# Mutating a nanobody against the RimO N-terminal domain

Target sequence: KNFTVITLGCPKNTVDSRHLIDALTKEGFYYVEEFKKADFVFINTCCFINDAKEESIDEILTAAKFKIDRKLIVFGCLSKRYGKELEKEIPEIDAVFGVDEKDKIIDYIKQFSK

Starting nanobody sequence: EVQLVESGGGLVQAGGSLRLSCAASGFSVGRNGMDWYRQAPGKQRVVVASITRRLTPLYSNSVKGRFTISRDNAKNTVYLQMNSLKPEDTAVYYCAARIFPPGSIKYKEYWGQGTQVTVSS

In silico complex, binder last:
């Protein structure tokens, strides 16, 4: 029932992450800052420059290594451009969503809270 | 050329401490995810600790509370402080880094040669 959001890249992603946090909190989920306390880990990705892409993939891979008893969800613009490749290359990813798919994210995680 | 060189392993009594070092060249430890893995005899190599730019360091359950990963960007070195060592911690310890070729979401993984840690009872 706890979730965290790792926000990468630019100020726009910070706003998008805030909107997701607010939406999930409204649905009864609890935001936590610490990875180890989270049942759901969201990574809000960036792809505008190569450094941001590399950071996004590196953070996903690291989270995947420690994914015991939690869900790893990736969203943002890297997901939009490379979603299928990401899922293929990193099978630990439980779901990939695009930038404008907050409602789908909410529906996805609700299936695990009941 | 990317290189990772581990040092600091050895024989230690149970309950003791060791600090492993991983000196890196050819890339910056501050910009790349860095991992410590270990491989016990007859077992698969498993992750022990990781550090990235953004995440608080992460640890496997078997070492949480006893091991601390850190880095010194000025020395381009990553450390693994190992306290309260147990015989189960006996393994070859490897430092690893993920390096991305330009314009790719694929990466190359680079590994050190490993350093042996033996914990006697």
């Amino acid at each position: 029932k706890n979730f965290t959001v790792i926000t990468l890249g630019c100020p726009k992603n910070t706003v998008d992450s805030r909107h997701l946090i607010d939406a999930l909190t409204k649905e009864g989920f609890y935001y936590v800052e610490e990875f180890k306390k989270a049942d759901f880990v969201f990574i809000n990705t960036c792809c505008f420059i190569n450094d941001a892409k590399e950071e996004s993939i590196d953070e996903i891979l690291t989270a995947a290594k420690f994914k015991i008893d939690r869900k790893l969800i990736v969203f943002g613009c890297l997901s939009k451009r490379y979603g299928k490749e990401l899922e293929k290359e990193i099978p630990e990813i439980d779901a990939v969503f695009g930038v404008d798919e907050k409602d789908k994210i909410i529906d996805y995680i609700k299936q695990f809270s009941k | 050329e990317v290189q990772l060189v581990e040092s600091g392993g050895g024989l230690v009594q149970a309950g003791g401490s060791l600090r492993l070092s991983c000196a890196a060249s050819g890339f910056s430890v501050g910009r790349n995810g860095m991992d410590w893995y270990r491989q016990a005899p007859g077992k698969q190599r498993v992750v022990v600790a990781s550090i990235t730019r953004r995440l608080t360091p992460l640890y496997s359950n078997s070492v949480k509370g006893r091991f601390t990963i850190s880095r010194d960007n000025a020395k381009n070195t990553v450390y693994l402080q190992m306290n309260s060592l147990k015989p189960e911690d006996t393994a070859v310890y490897y430092c690893a880094a993920r390096i991305f070729p330009p314009g790719s979401i694929k990466y190359k993984e680079y590994w050190g040669q490993g350093t042996q840690v033996t914990v006697s009872s």

The target is the MTTase N-terminal domain of RimO, the ribosomal protein uS12 methylthiotransferase, from Thermodesulfovibrio yellowstonii. The site is mostly helical. It presents the acidic residues Asp51, Glu54, Glu55, Asp58 and Glu59, along with Phe35, Leu61, Thr62, Lys65 and Phe66. The binder, a 121-residue nanobody, meets it with all three CDR loops and part of its framework. Numbering is sequential along each chain.

All structures and binding outcomes here are computed, not measured. Each round mutates the working design, meaning the best variant so far.

## Round 1: Thr52Lys and Leu58Phe

The predicted result of Thr52Lys with Leu58Phe is a large loss of binding. In CDR2, Thr52 hydrogen-bonds to target Glu59, and Leu58 rests against target Phe35 and Phe66. The variant cannot be placed reliably on the target, so there are no new contacts to explain the loss.

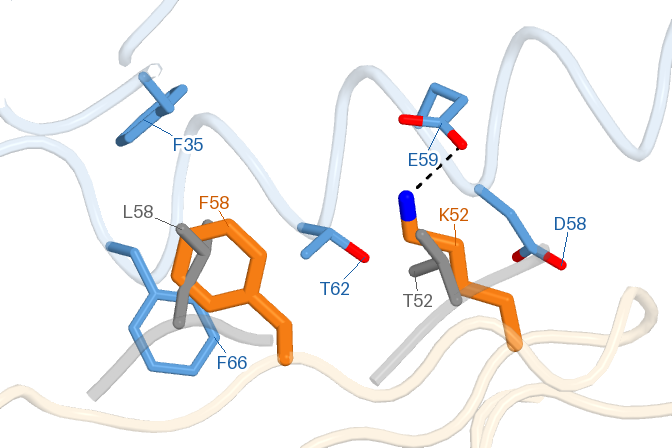
Thr52Lys and Leu58Phe near target Phe35, Glu59 and Phe66, with old side chains gray, new ones orange and target residues blue. Throughout, dashed lines are the polar contacts of just the one model drawn; the discussion ignores those that don't recur across predictions.

## Round 2: Phe100Tyr and Tyr107Gln

With Phe100Tyr and Tyr107Gln in CDR3, the nanobody is modelled to bind worse. The ring at 100 stays against target Ile57 and Asp58 but trades Glu54 for Leu61. Gln107 touches target Leu61 as the tyrosine did. Binder Arg54 loses its hydrogen bond to the backbone of target Thr7, but no clear cause emerges.

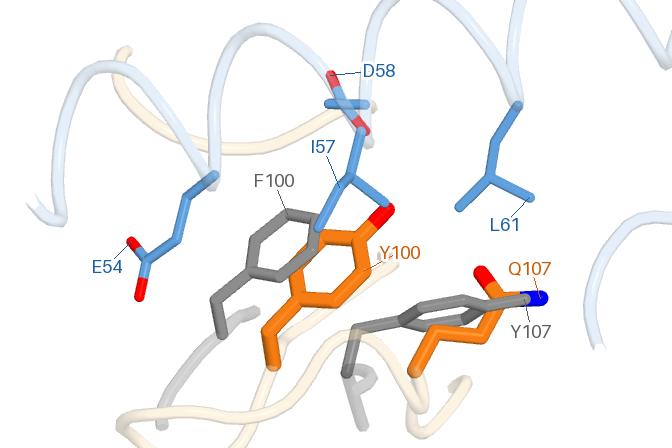
Phe100Tyr and Tyr107Gln beside target Glu54, Ile57, Asp58 and Leu61.

## Round 3: Thr52Ile and Lys106Tyr

The Thr52Ile and Lys106Tyr variant is expected to associate about as readily as the working design, which stays in place. Ile52 lies against target Asp58, Glu59 and Thr62 but lacks the hydroxyl that bonded to Glu59. In CDR3, Lys106 only grazes target Glu85 and Glu89, whereas Tyr106 hydrogen-bonds to the first and leans on the second. The changes may offset each other.

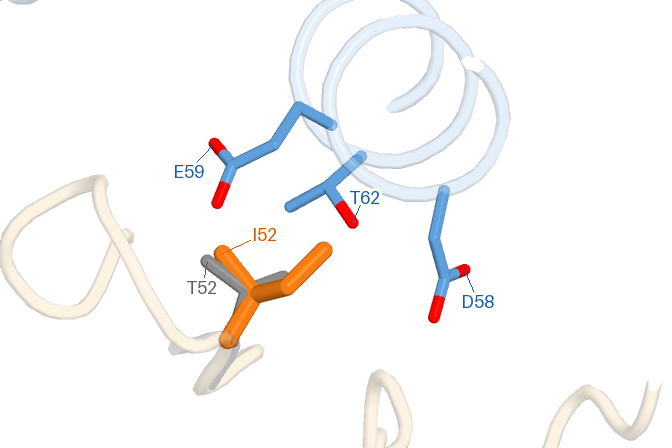
Thr52Ile beside target Asp58, Glu59 and Thr62.

## Round 4: Arg54Gly and Lys106Arg

Per the model, Arg54Gly with Lys106Arg probably leaves affinity about the same, and neither is kept. Glycine gives up the CDR2 arginine's contacts with target Thr7, Leu8, Glu55 and Glu59, including a salt bridge to Glu55. Arg106 gains a salt bridge to target Glu89. Either this compensates, or Arg54 contributes less than its contacts suggest.

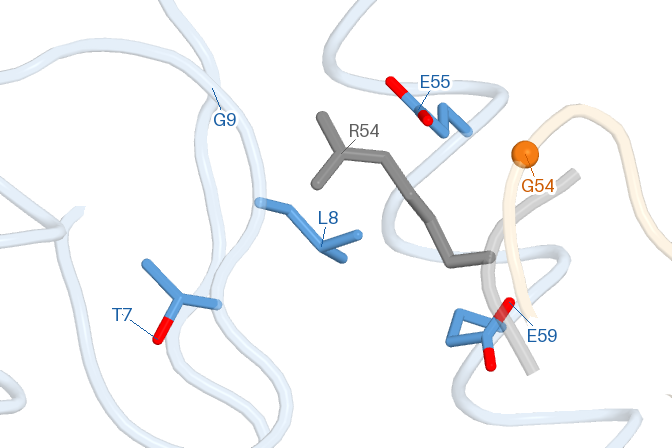
Arg54Gly near target Thr7, Leu8, Glu55 and Glu59.

## Round 5: Thr52Ser and Tyr107Ala

The computed effect of Thr52Ser with Tyr107Ala is an improvement, and both enter the working design. Ser52 keeps the hydrogen bond to target Glu59 and the contact with Thr62, while Ala107 nearly lets go of target Leu61. Binder Arg98 now lies against target Lys65, and binder Lys106 against target Glu89. Smaller side chains may let the loops settle, though neither mutation can take the credit alone.

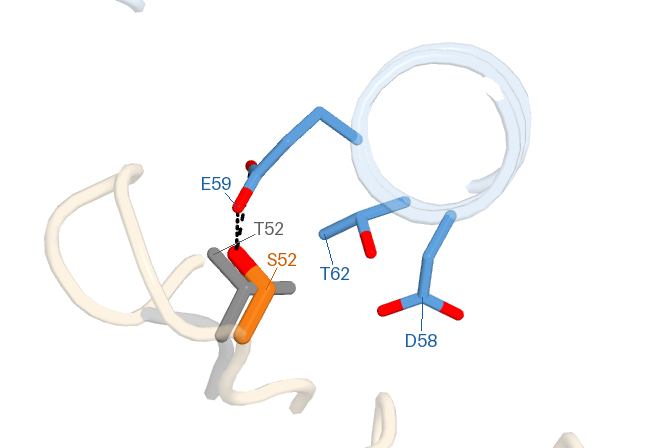
Thr52Ser beside target Asp58, Glu59 and Thr62.

## Round 6: Leu55Asp and Tyr59Met

For Leu55Asp with Tyr59Met in CDR2, the prediction is essentially no change, so the working design stands. Leu55 touches target Ile6, Thr62 and Ala63, whereas Asp55 finds no lasting partner. Binder residue 59 only brushes target Phe66 in either form. A new salt bridge from binder Arg53 to target Glu54 may balance the lost packing.

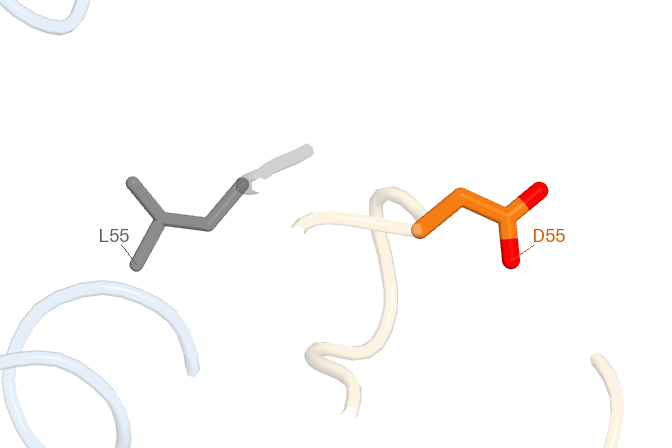
Leu55Asp, with the old binder overlaid on the new pose and no target residue near enough to draw.

## Round 7: Arg31Lys and Phe100Pro

The variant carrying Arg31Lys and Phe100Pro is predicted to bind worse. In CDR1, Arg31 forms a salt bridge with target Asp51, which the shorter lysine scarcely reaches. Pro100 retains contact with target Glu54 but loses Ile57 and Asp58. This round alone cannot separate the two effects.

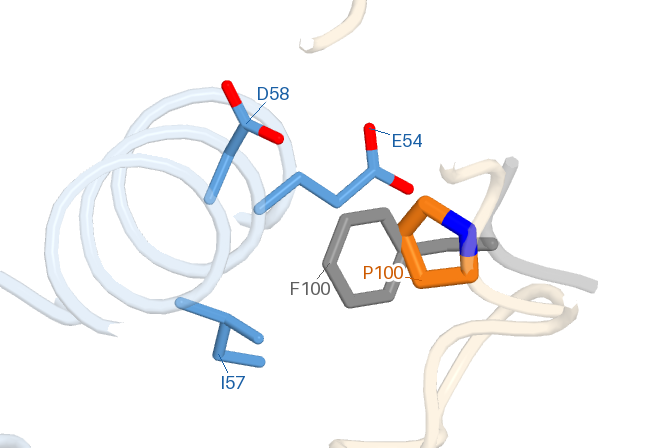
Phe100Pro beside target Glu54, Ile57 and Asp58.

## Round 8: Pro57Ile and Pro101Val

With Pro57Ile and Pro101Val, the nanobody is expected to associate more readily, and both are carried forward. Neither position holds a lasting contact with the target, before or after. Replacing proline frees the backbone, so the benefit may come indirectly through the shape of CDR2 or CDR3. Binder Arg53 gains a salt bridge to target Glu54 and a backbone hydrogen bond to Asp58. Target Glu59 now bonds to binder Thr56 instead of the backbone of Arg53 and Arg54.

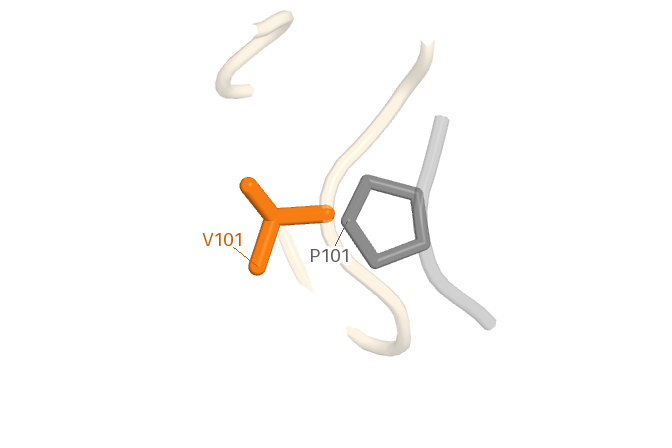
Pro101Val, with no target residue near enough to draw.

## Round 9: Ser50Tyr and Lys106His

According to the model, Ser50Tyr with Lys106His probably lowers affinity. Ser50 in CDR2 sits against target Phe66, while the much larger tyrosine meets Thr62 and Lys65. His106 replaces a salt bridge to target Glu89 with a hydrogen bond. The binder shifts, perhaps to accommodate the tyrosine, and its Gly33 and Tyr37 lose their hydrogen bonds to target Asp58 and Lys65, respectively.

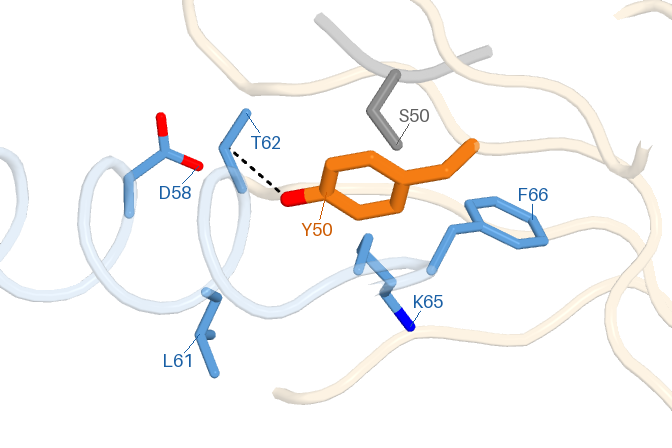
Ser50Tyr among target Asp58, Leu61, Thr62, Lys65 and Phe66.

## Round 10: Asp35Ser and Glu109Gln

The modelled effect of Asp35Ser with Glu109Gln is a reduction in binding. Asp35 in CDR1 and Glu109 in CDR3 both form salt bridges with target Lys65. Their neutral replacements still hydrogen-bond to it, which suggests that this lysine is better served by negative charge than by polarity alone.

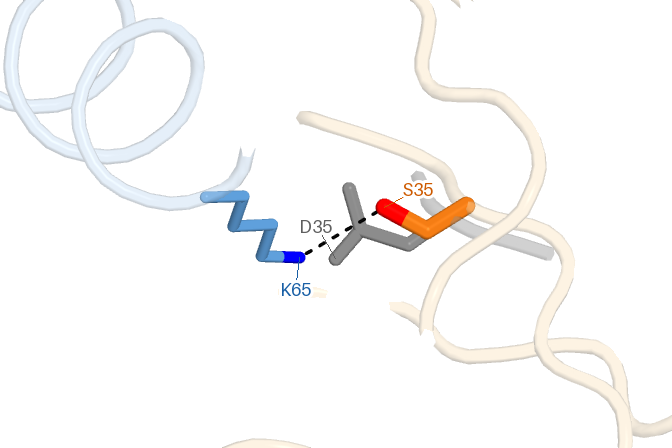
Asp35Ser beside target Lys65.

## Round 11: Gly33Asn and Leu58Ser

The prediction for Gly33Asn with Leu58Ser is a large loss. The backbone hydrogen bond from Gly33 to target Asp58 gives way to a bond from Asn33 to target Thr62. Ser58 still touches target Phe66 but lacks the leucine's reach to Phe35 and Thr62. Binder Arg53 also loses its salt bridge to target Asp51. Crowding in CDR1 and reduced hydrophobic cover could both contribute.

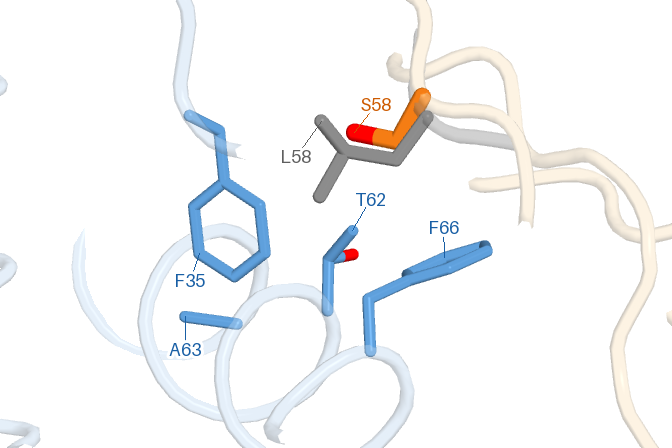
Leu58Ser near target Phe35, Thr62, Ala63 and Phe66.

## Round 12: Leu55Gly and Phe100Pro

The Leu55Gly and Phe100Pro variant is computed to bind better and becomes the working design. By now Leu55 has no stable target contact, and glycine makes none either. Pro100 again keeps only target Glu54, while binder Ile105 gains contact with target Glu89. These contacts hardly explain the gain. Phe100Pro also appeared in round 7, so that loss may reflect Arg31Lys or the different background.

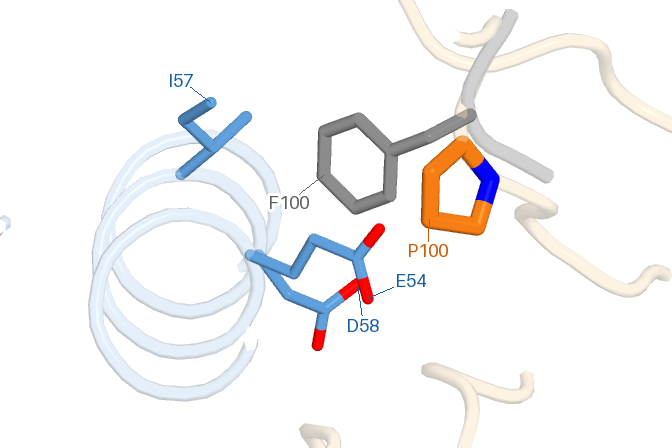
Phe100Pro with target Glu54, Ile57 and Asp58.

## Round 13: Arg53Lys and Arg98Tyr

With Arg53Lys and Arg98Tyr, the nanobody is predicted to associate far less readily. Lys53 preserves the salt bridge to target Asp51 but not to Glu54. Arg98 in CDR3 pairs with target Asp58, hydrogen-bonds to Thr62 and lies along Leu61 and Lys65; tyrosine retains only the Lys65 contact. Binder Tyr37 and Glu109 also lose their bonds to target Lys65. Dismantling this polar network plausibly accounts for the drop.

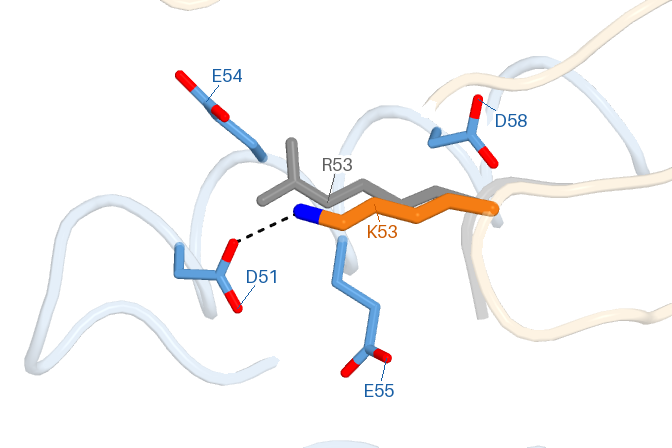
Arg53Lys among target Asp51, Glu54, Glu55 and Asp58.

## Round 14: Asp35Glu and Arg53Leu

Per the model, Asp35Glu with Arg53Leu probably lowers affinity sharply. Glu35 keeps the charge and still touches target Lys65, but the salt bridge is gone. Leu53 lies against target Glu54, Glu55 and Asp58, yet cannot replace the arginine's salt bridges to Asp51 and Glu54. Contact without charge pairing appears to be a poor substitute.

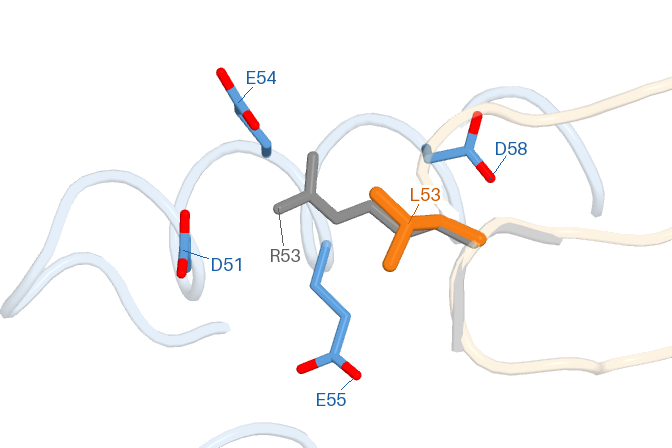
Arg53Leu among target Asp51, Glu54, Glu55 and Asp58.

## Round 15: Thr56Gln and Leu58Glu

The expected effect of Thr56Gln with Leu58Glu is weaker binding. Gln56 stays against target Glu59 but loses the threonine's hydrogen bond. Glu58 loses contact with target Thr62 and places a carboxylate by Phe35 and Phe66, probably a poor setting for a charge.

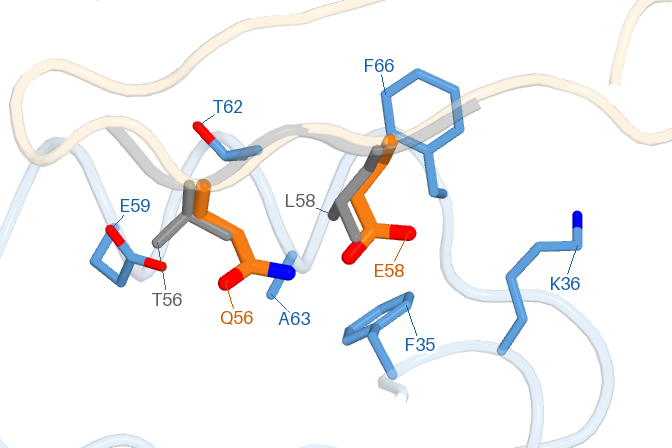
Thr56Gln and Leu58Glu near target Phe35, Glu59, Thr62 and Phe66.

## Round 16: Arg53Asn and Leu58Trp

The computed result of Arg53Asn with Leu58Trp is a loss. Asn53 keeps the backbone hydrogen bond to target Asp58 but forfeits the salt bridges. Trp58 covers the leucine's patch and extends to target Val41 and Ala63, while binder Gly33 loses its bond to target Asp58. Any benefit from the larger ring seems too small to cover the polar losses.

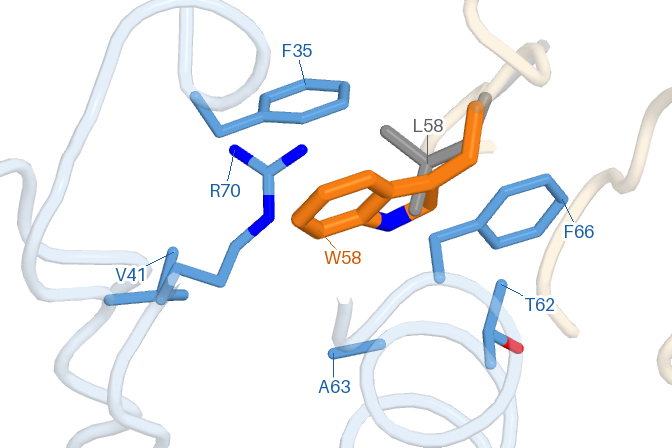
Leu58Trp among target Phe35, Val41, Thr62, Ala63 and Phe66.

## Round 17: Ser50Asp and Tyr59Gly

The Ser50Asp and Tyr59Gly variant is modelled to bind worse. Asp50 keeps contact with target Phe66 and adds a hydrogen bond to Thr62, while binder residue 59 remains marginal. However, binder Gly33 loses its bond to target Asp58, and binder Lys106 its salt bridge to target Glu89. The added charge or a looser backbone may disturb the fit.

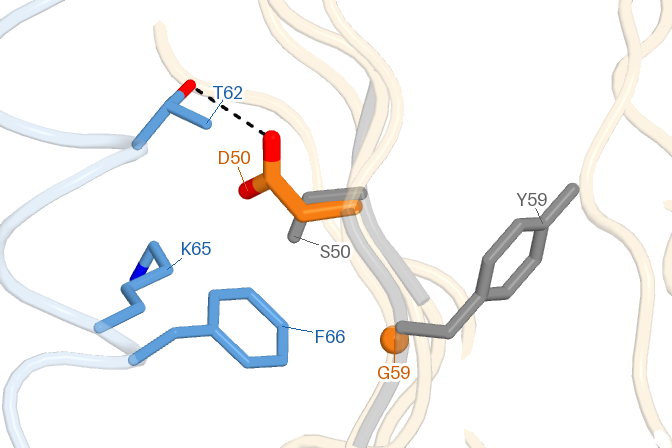
Ser50Asp and Tyr59Gly near target Thr62, Lys65 and Phe66.

## The final design

The best design overall comes from round 12: EVQLVESGGGLVQAGGSLRLSCAASGFSVGRNGMDWYRQAPGKQRVVVASISRRGTILYSNSVKGRFTISRDNAKNTVYLQMNSLKPEDTAVYYCAARIPVPGSIKAKEYWGQGTQVTVSS

It carries Thr52Ser, Leu55Gly, Pro57Ile, Phe100Pro, Pro101Val and Tyr107Ala. It is predicted to bind far better than the start, and its interface is modelled with confidence.

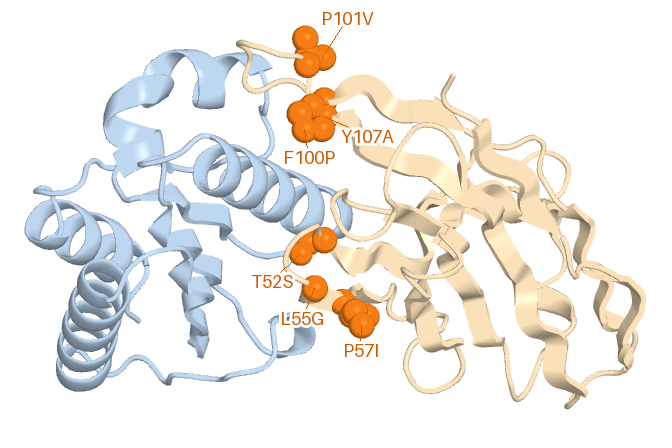
The final complex, with the target pale blue, the binder pale orange and side chains that differ from the start as orange spheres.

## What this target wants from a binder

Because the mutations came in pairs, preferences at single positions are inferences. The predictions chiefly favor matched charges: binder Arg31, Arg53 and Arg98 facing the acidic stretch of target Asp51, Glu54 and Asp58, and binder Asp35 and Glu109 around target Lys65.

They also favor a hydrophobic leucine at binder position 58 against target Phe35 and Phe66, small residues at binder positions 33 and 50, and the hydroxyl side chains of Ser52 and Thr56 beside target Glu59. Binder positions 54 and 55 appear tolerant, and 100 and 107 need no aromatic ring.

The predictions argue against removing the central salt bridges, adding bulk at binder positions 33 and 50, or presenting a polar side chain to the target's phenylalanines.